The starting design is a 67-residue helical minibinder against a DUF177 domain-containing protein from a Flavobacteriales bacterium. All structures and binding effects here are computed, not measured.

Target sequence: MPIRSEHTIAFSGLKDGRHDFHYAVGAPFFQDRSDEEVHDADLRVTVELDKSPSMLVTLIHVSGTVQVDCDHCNTPLDFPLEGDQRQIFRFTGQDPNGDDEEIVGLDPHAHEVDLGHYIYECVRLALPIRRVHAPGQCDPEVELSDEPASPNEDTDAPDPRWKALEALKDQRS

Starting binder: QRRAPRRDRIFKRRQIRRFKREDGDPAIYAALRALADSINAYAFYRFLRRYGRLRLFYYRRRRRRRQ

Backbone model:
Amino acid sequence: MPIRSEHTIAFSGLKDGRHDFHYAVGAPFFQDRSDEEVHDADLRVTVELDKSPSMLVTLIHVSGTVQVDCDHCNTPLDFPLEGDQRQIFRFTGQDPNGDDEEIVGLDPHAHEVDLGHYIYECVRLALPIRRVHAPGQCDPEVELSDEPASPNEDTDAPDPRWKALEALKDQRS
Amino acid sequence: QRRAPRRDRIFKRRQIRRFKREDGDPAIYAALRALADSINAYAFYRFLRRYGRLRLFYYRRRRRRRQ
Repeated sequence: MPIRSEHTIAFSGLKDGRHDFHYAVGAPFFQDRSDEEVHDADLRVTVELDKSPSMLVTLIHVSGTVQVDCDHCNTPLDFPLEGDQRQIFRFTGQDPNGDDEEIVGLDPHAHEVDLGHYIYECVRLALPIRRVHAPGQCDPEVELSDEPASPNEDTDAPDPRWKALEALKDQRS
Repeated sequence: QRRAPRRDRIFKRRQIRRFKREDGDPAIYAALRALADSINAYAFYRFLRRYGRLRLFYYRRRRRRRQ
């Protein structure tokens, strides 16, 4: 028998209107997704689902702490995390508005929706691209500076796109 | 040639939006968009992580040696 996802909402028996769902998300959630960055987590997740005849509107809220590696000193960092994400599911058709690329089609006969992917996405986007310890809490062998480098140094600024693309090619070989 | 699933495209657009908020350098956005169209959402996430780390920490980081 298929195993139900822990974050699946059976919506067909719900009245139209707003419903709230609450989840606790820990390390197994990330382990099950083979996440290589989040080593541990203590997160609360709230989903506000607004059901209508034509769509589901979900507002996902995450808050708590995740453990990642500090990008400066490479030692563990308990990072306070807060994030929000809206995801709309339409039962049929697509909104004719050209800017509605964030709407996902749902089978018109579906009785449930799995929010696991969208909760994961919300957490990953709530993490900044760079995560570092608070000032003074990094490895004492590393000094931080607030001052940006001179814009005229031997810089990668004219070609950061090129260097990034070349690095990606090396990884694919 | 395969298209990324709609879910992956949405996630990649959101990743670019977050990158714009954090980095703010518009010079590379067209290249990022083109790259996003050619790789999956996980690979794109890892690319942005590597690029962002290299750019931010390149300028002023010095490792202090014990002496």

Binder helix 1 runs from the target's acidic E101 and E102 across its hydrophobic L125 and I129. Helix 3 offers arginines to the target's E36, E37 and D71. Residues below belong to the binder unless assigned to the target.

## Variant 1

Do L48→I and R50→A make the association less stable? No, it is predicted to become far more stable, and both replacements carry forward into the running best. On helix 3, L48 only grazes target I129, whereas I48 rests against it, perhaps because its branching fits better. Position 50 has no lasting contact either way. The binder also shifts, and neither replacement can take sole credit.

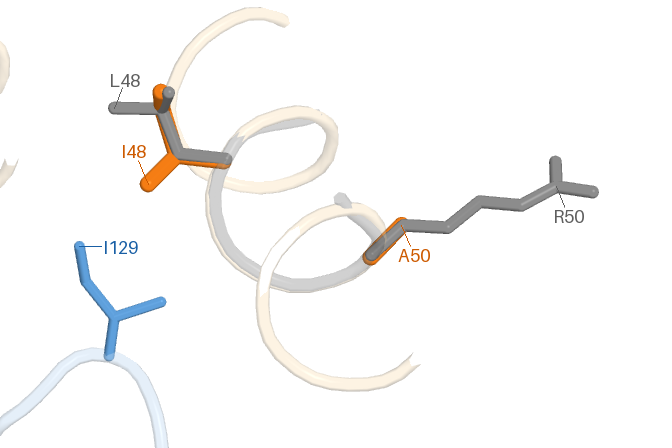
L48→I and R50→A with target I129, showing old side chains in gray, new ones in orange and target residues in blue. Only one of the repeated predictions is pictured each time, with dashes for its possible hydrogen bonds; the description keeps to bonds found in a majority of the models.

## Variant 2

Do R18→Q and R46→F make the binder bind better? No, predicted binding is far worse, with no reliable placement on the target. In the running best, R18 on helix 1 hydrogen-bonds to the backbone of target R124 and L127 and lies against target L125 and I129. R46 has no steady partner there, making the loss of R18 the likelier cause.

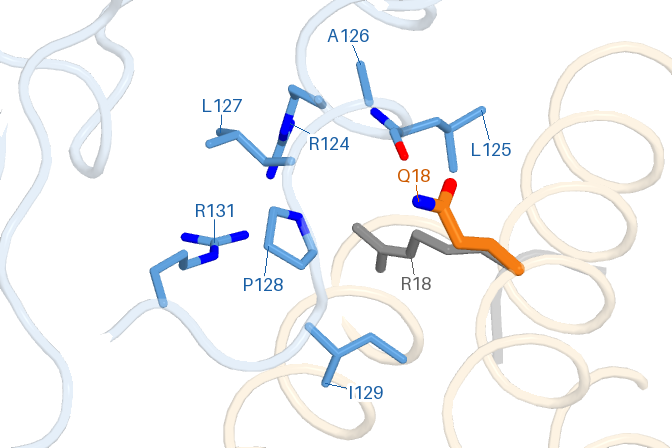
R18→Q with target R124, L125, L127 and I129.

## Variant 3

Could R18→Q with Y58→R cost the binder some grip? Yes, the modelled grip loosens greatly. Q18 still hydrogen-bonds to the target backbone, but at L125 and L127 instead of R124 and L127. The binder shifts, and Q15 leaves target L125, though new contacts form elsewhere. Position 58 stays unengaged, again suggesting that arginine's reach matters at 18.

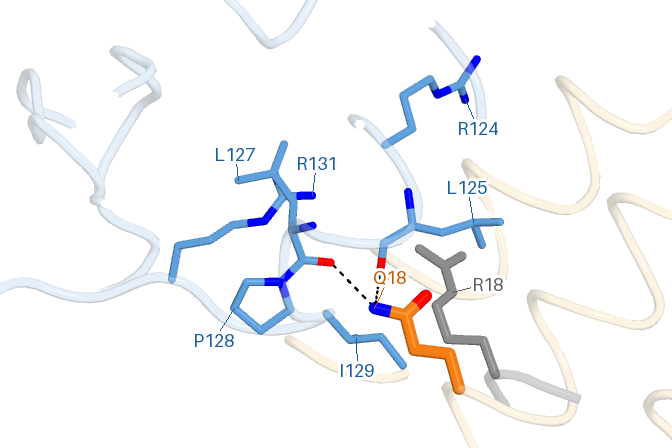
R18→Q beside target R124, L125 and L127.

## Variant 4

Do R6→T, F11→P, R49→I and R64→H improve binding, or are they a liability? They are a large predicted liability, leaving the binding mode uncertain. Isoleucine cannot keep R49's salt bridges to target E37 and D71. Proline removes the F11 ring from target E121 and L125 and may disrupt helix 1. R6 and R64 also bond to the target backbone, so the blame cannot be divided.

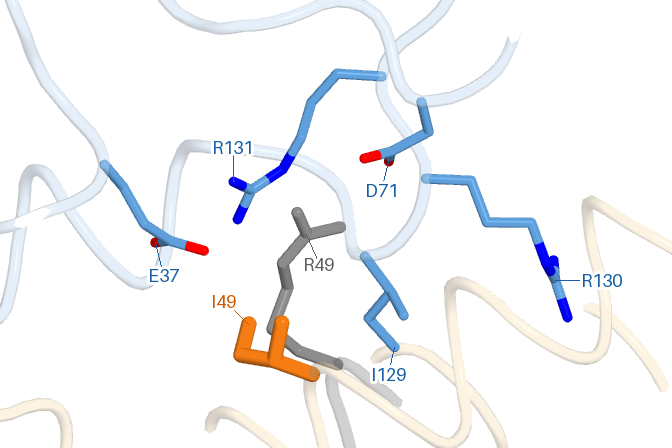
R49→I with target E37, D71, I129 and R131.

## Variant 5

Do I10→L and Y58→R raise binding? They don't; predicted binding is flat, and neither is kept. Position 10 on helix 1 moves from target E102 to E101, as does R17's salt bridge, while R14 loses its bridge to target E102. R58 merely brushes target A149. Its tolerance here points further toward R18→Q as the trouble in variant 3.

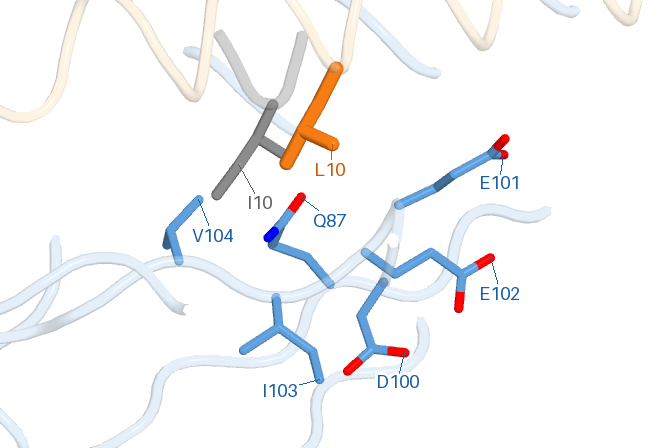
I10→L beside target E101 and E102.

## Variant 6

With R6→G and R14→Q, would the binder hold on more firmly? No, it is expected to hold far less firmly, and no dependable arrangement emerges. R14 on helix 1 pairs with target E102 and hydrogen-bonds to target Q87 and the target's R86 backbone. Shorter, neutral glutamine probably cannot span this network, and glycine may also loosen the helix.

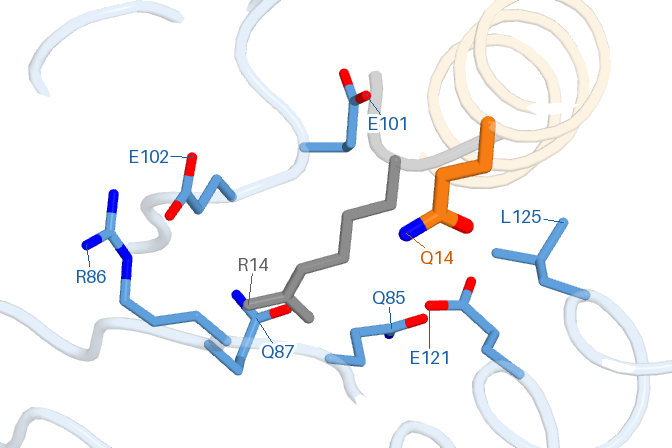
R14→Q with target Q85, R86, Q87 and E102.

## Variant 7

Do F11→L and L56→V destabilize the association? Yes, the computed association is far less stable, and its geometry is unresolved. F11 covers target E121 and L125, while L56 on helix 3 nestles against target D71, R130 and V132. Both replacements are hydrophobic but smaller, so they may leave these surfaces poorly covered.

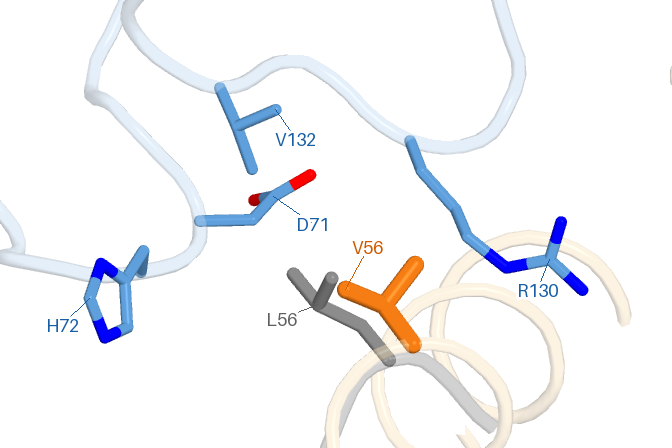
L56→V with target D71, H72, R130 and V132.

## Variant 8

Does the binder bind better with E22→K and F57→I? No, it is predicted to bind far worse and cannot be placed with confidence. E22 on helix 1 lies against target P128 and I129 and hydrogen-bonds to the latter's backbone. Lysine's side chain cannot accept such a bond, a plausible cause since F57 has no regular partner.

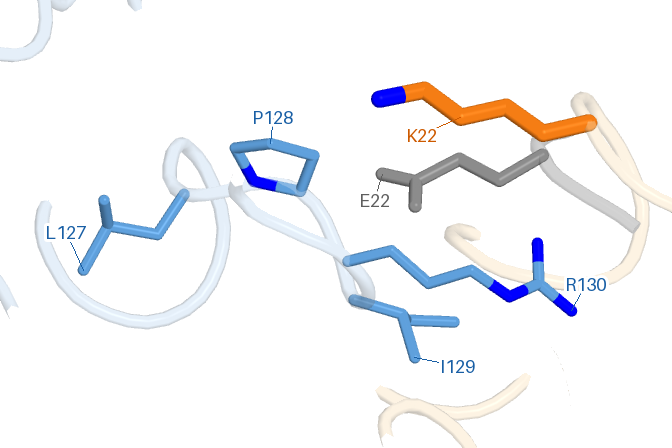
E22→K beside target P128, I129 and R130.

## Variant 9

Could Y45→E and Y58→W loosen the grip? No, the modelled grip stays about as before, and the running best is unchanged. On helix 3, position 45 trades hydrogen bonds with target E37 and R131 for a salt bridge to target R124, possibly an even exchange. W58, like Y58, makes no lasting contact.

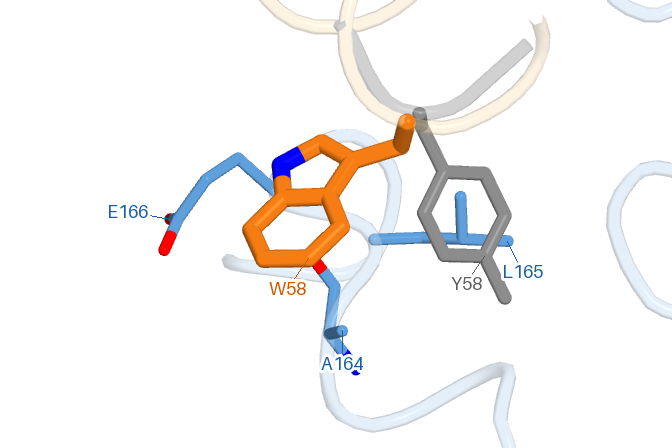
Y58→W with target A164, L165 and E166.

## Variant 10

Are Q15→W and E22→M a help or a liability? They are predicted to be a serious liability, with no clear docking position. Q15 touches target L125, where bulky tryptophan may not fit. Methionine lacks the carboxylate suited to the target's I129 backbone, so this may be the same loss as with lysine at 22.

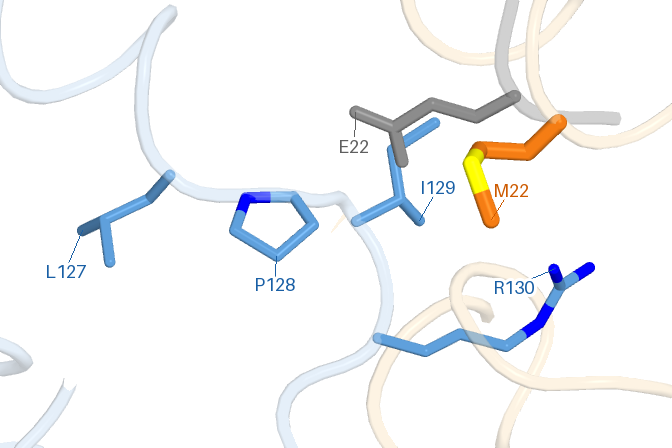
E22→M beside target P128 and I129.

## Variant 11

Do R13→Y and R62→W raise binding? They don't; they lower predicted binding sharply and leave the placement in doubt. R13 on helix 1 only skims target D100, and R62 on helix 3 has no steady partner, so the contacts do not explain this result.

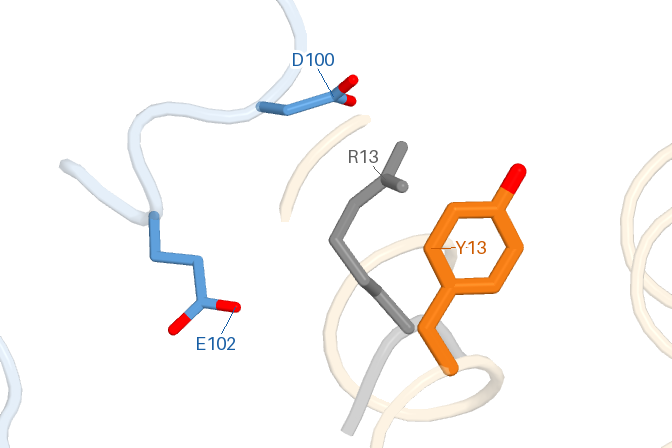
R13→Y with target D100 and E102.

## Variant 12

Would D23→N, D25→E, R61→Y and R62→K give a firmer hold? No, the expected hold is weaker. Neutral N23 loses helix 1's salt bridge to target R130, and position 61 swaps a hydrogen bond to target S150 for packing against target W162. Either could matter as the binder shifts. Positions 25 and 62 remain unengaged.

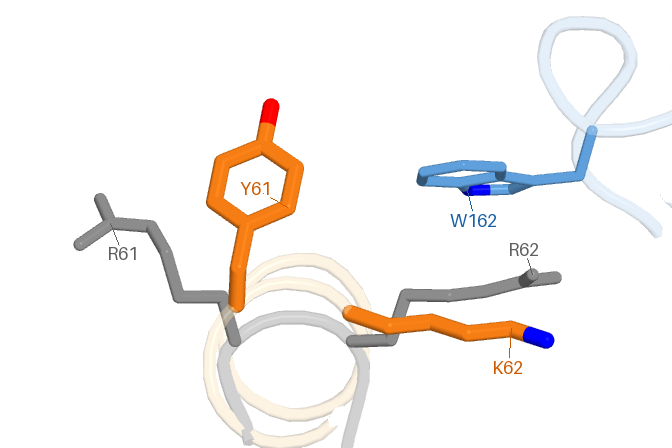
R61→Y and R62→K with target W162.

## Variant 13

Do R14→M and R60→E make the association less stable? Yes, predicted stability falls steeply, and no trustworthy arrangement is found. Methionine cannot reproduce R14's polar network. On helix 3, R60 hydrogen-bonds to target H72 and pairs with target D146, which glutamate might repel.

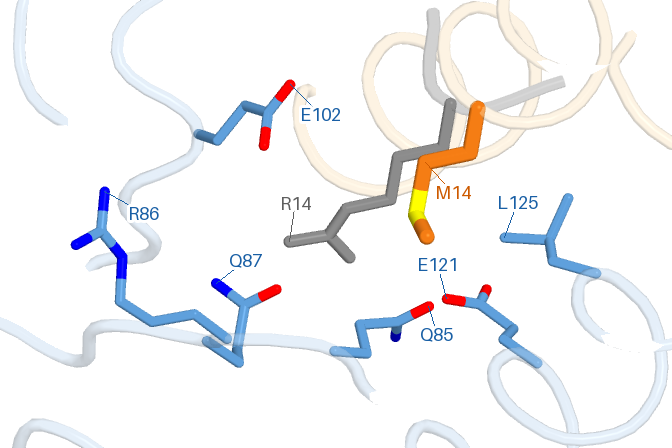
R14→M with target R86, Q87, E102 and L125.

## Variant 14

Do R6→Y, R13→K, R17→F and Y51→H make for better binding? No, computed binding is far worse, and the binder's position is uncertain. Phenylalanine cannot keep R17's salt bridge to target E102, and tyrosine may fit poorly where R6 meets target D95 and P96. R13 and Y51 have little or no contact, but no single replacement is isolated.

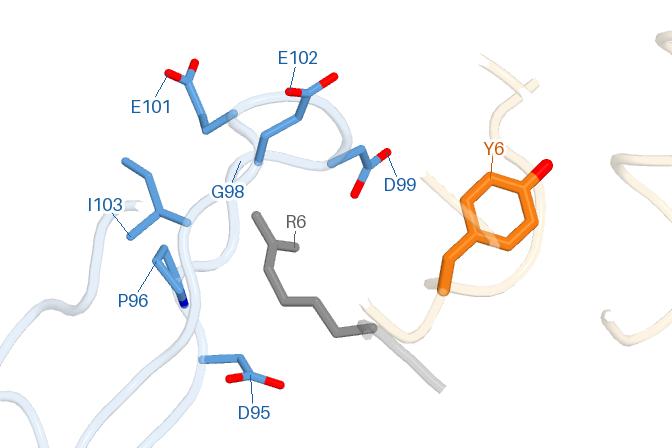
R6→Y with target D95, P96, G98 and I103.

## Variant 15

Could D25→P, Y51→E, R53→K and Y59→D cost some grip? Yes, the predicted grip is much looser. On helix 3, K53 still touches target D71 but loses the salt bridge. New bridges from D59 to target R130 and from R14 to target E121 apparently do not compensate. Loop position 25 and position 51 have no steady contacts, though they could affect the fold.

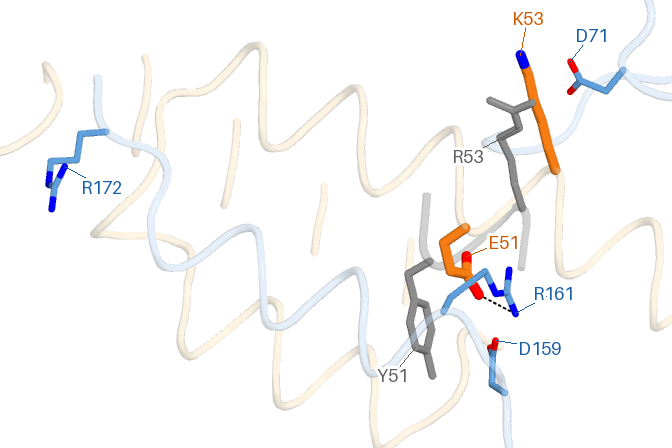
R53→K and Y51→E with target D71, D159, R161 and R172.

## Variant 16

Do R6→V, I10→G, I48→M and Y59→E help or hinder? They greatly hinder modelled binding, and the binder sits differently. Position 6 moves to target D84 and L125, while G10 loses contact with target E102. M48 still meets target I129, and position 59 stays free. Glycine may weaken both packing and helix 1, though it is not tested alone.

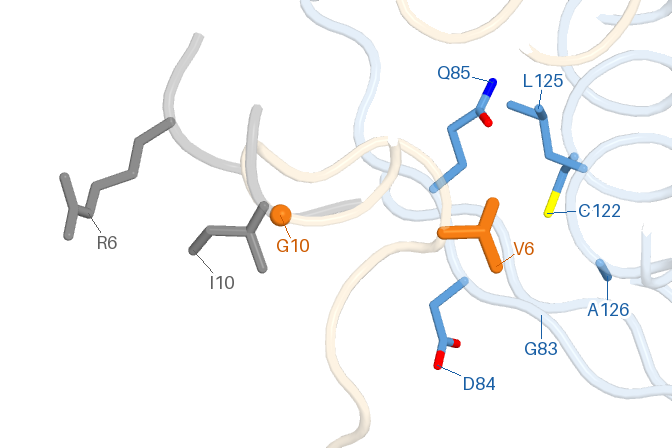
R6→V and I10→G with target D84, Q85 and L125.

## Variant 17

Do R3→Y, R6→E, R60→F and R61→A raise binding? They do; predicted binding rises, and all four join the running best. As the binder shifts, position 6 exchanges its contacts around target P96 and I103 for packing against target V104 and a hydrogen bond to the target's G105 backbone. F60 lies against target H72 and D146, suggesting that a ring can stand in for arginine's polar bonds there. A61 gives up the bond to target S150, and loop position 3 stays unengaged. The gain belongs to the set as a whole.

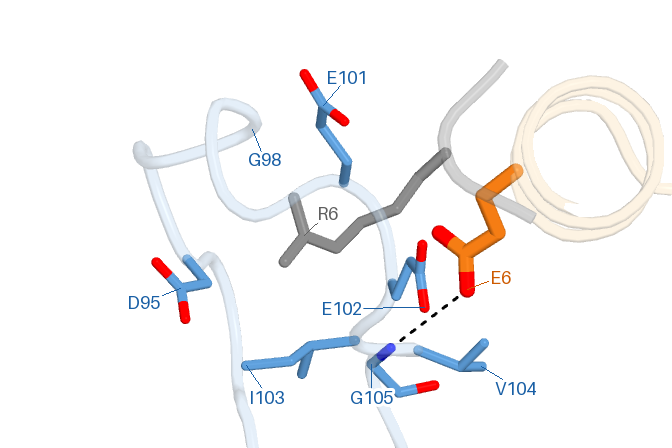
R6→E with target I103, V104 and G105.

## What the target favors

The overall best is variant 17, predicted to bind far better than the start. It carries R3→Y, R6→E, L48→I, R50→A, R60→F and R61→A.

Final binder: QRYAPERDRIFKRRQIRRFKREDGDPAIYAALRALADSINAYAFYRFIRAYGRLRLFYYFARRRRRQ

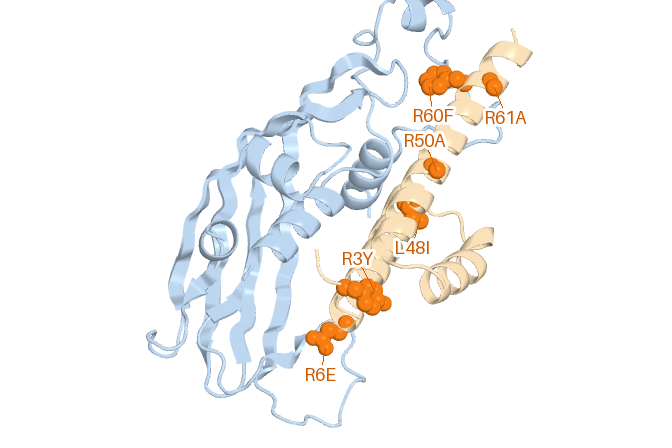
The whole final complex, with the target pale blue, the binder pale orange and side chains that differ from the start as orange spheres.

Because replacements come in groups, lessons about single positions are inferences. On helix 1, the predictions favor long, positive hydrogen-bond donors at 14 and 18 and a carboxylate at 22, all reaching the target backbone. Around them, F11 and F19 cover target L125 and I129, while R17 and D23 complement the charges of target E102 and R130.

On helix 3, they favor hydrophobic packing from I48, L56 and F60, with arginines at 49 and 53 facing the acidic patch of target E37 and D71. Glutamate suits position 6 in the final combination, and positions 10, 45 and 58 tolerate some change.

The predictions argue against shortening or neutralizing the arginines at 14, 18, 49 and 53, removing the acids at 22 and 23, shrinking F11 and L56, or putting proline or glycine into helix 1.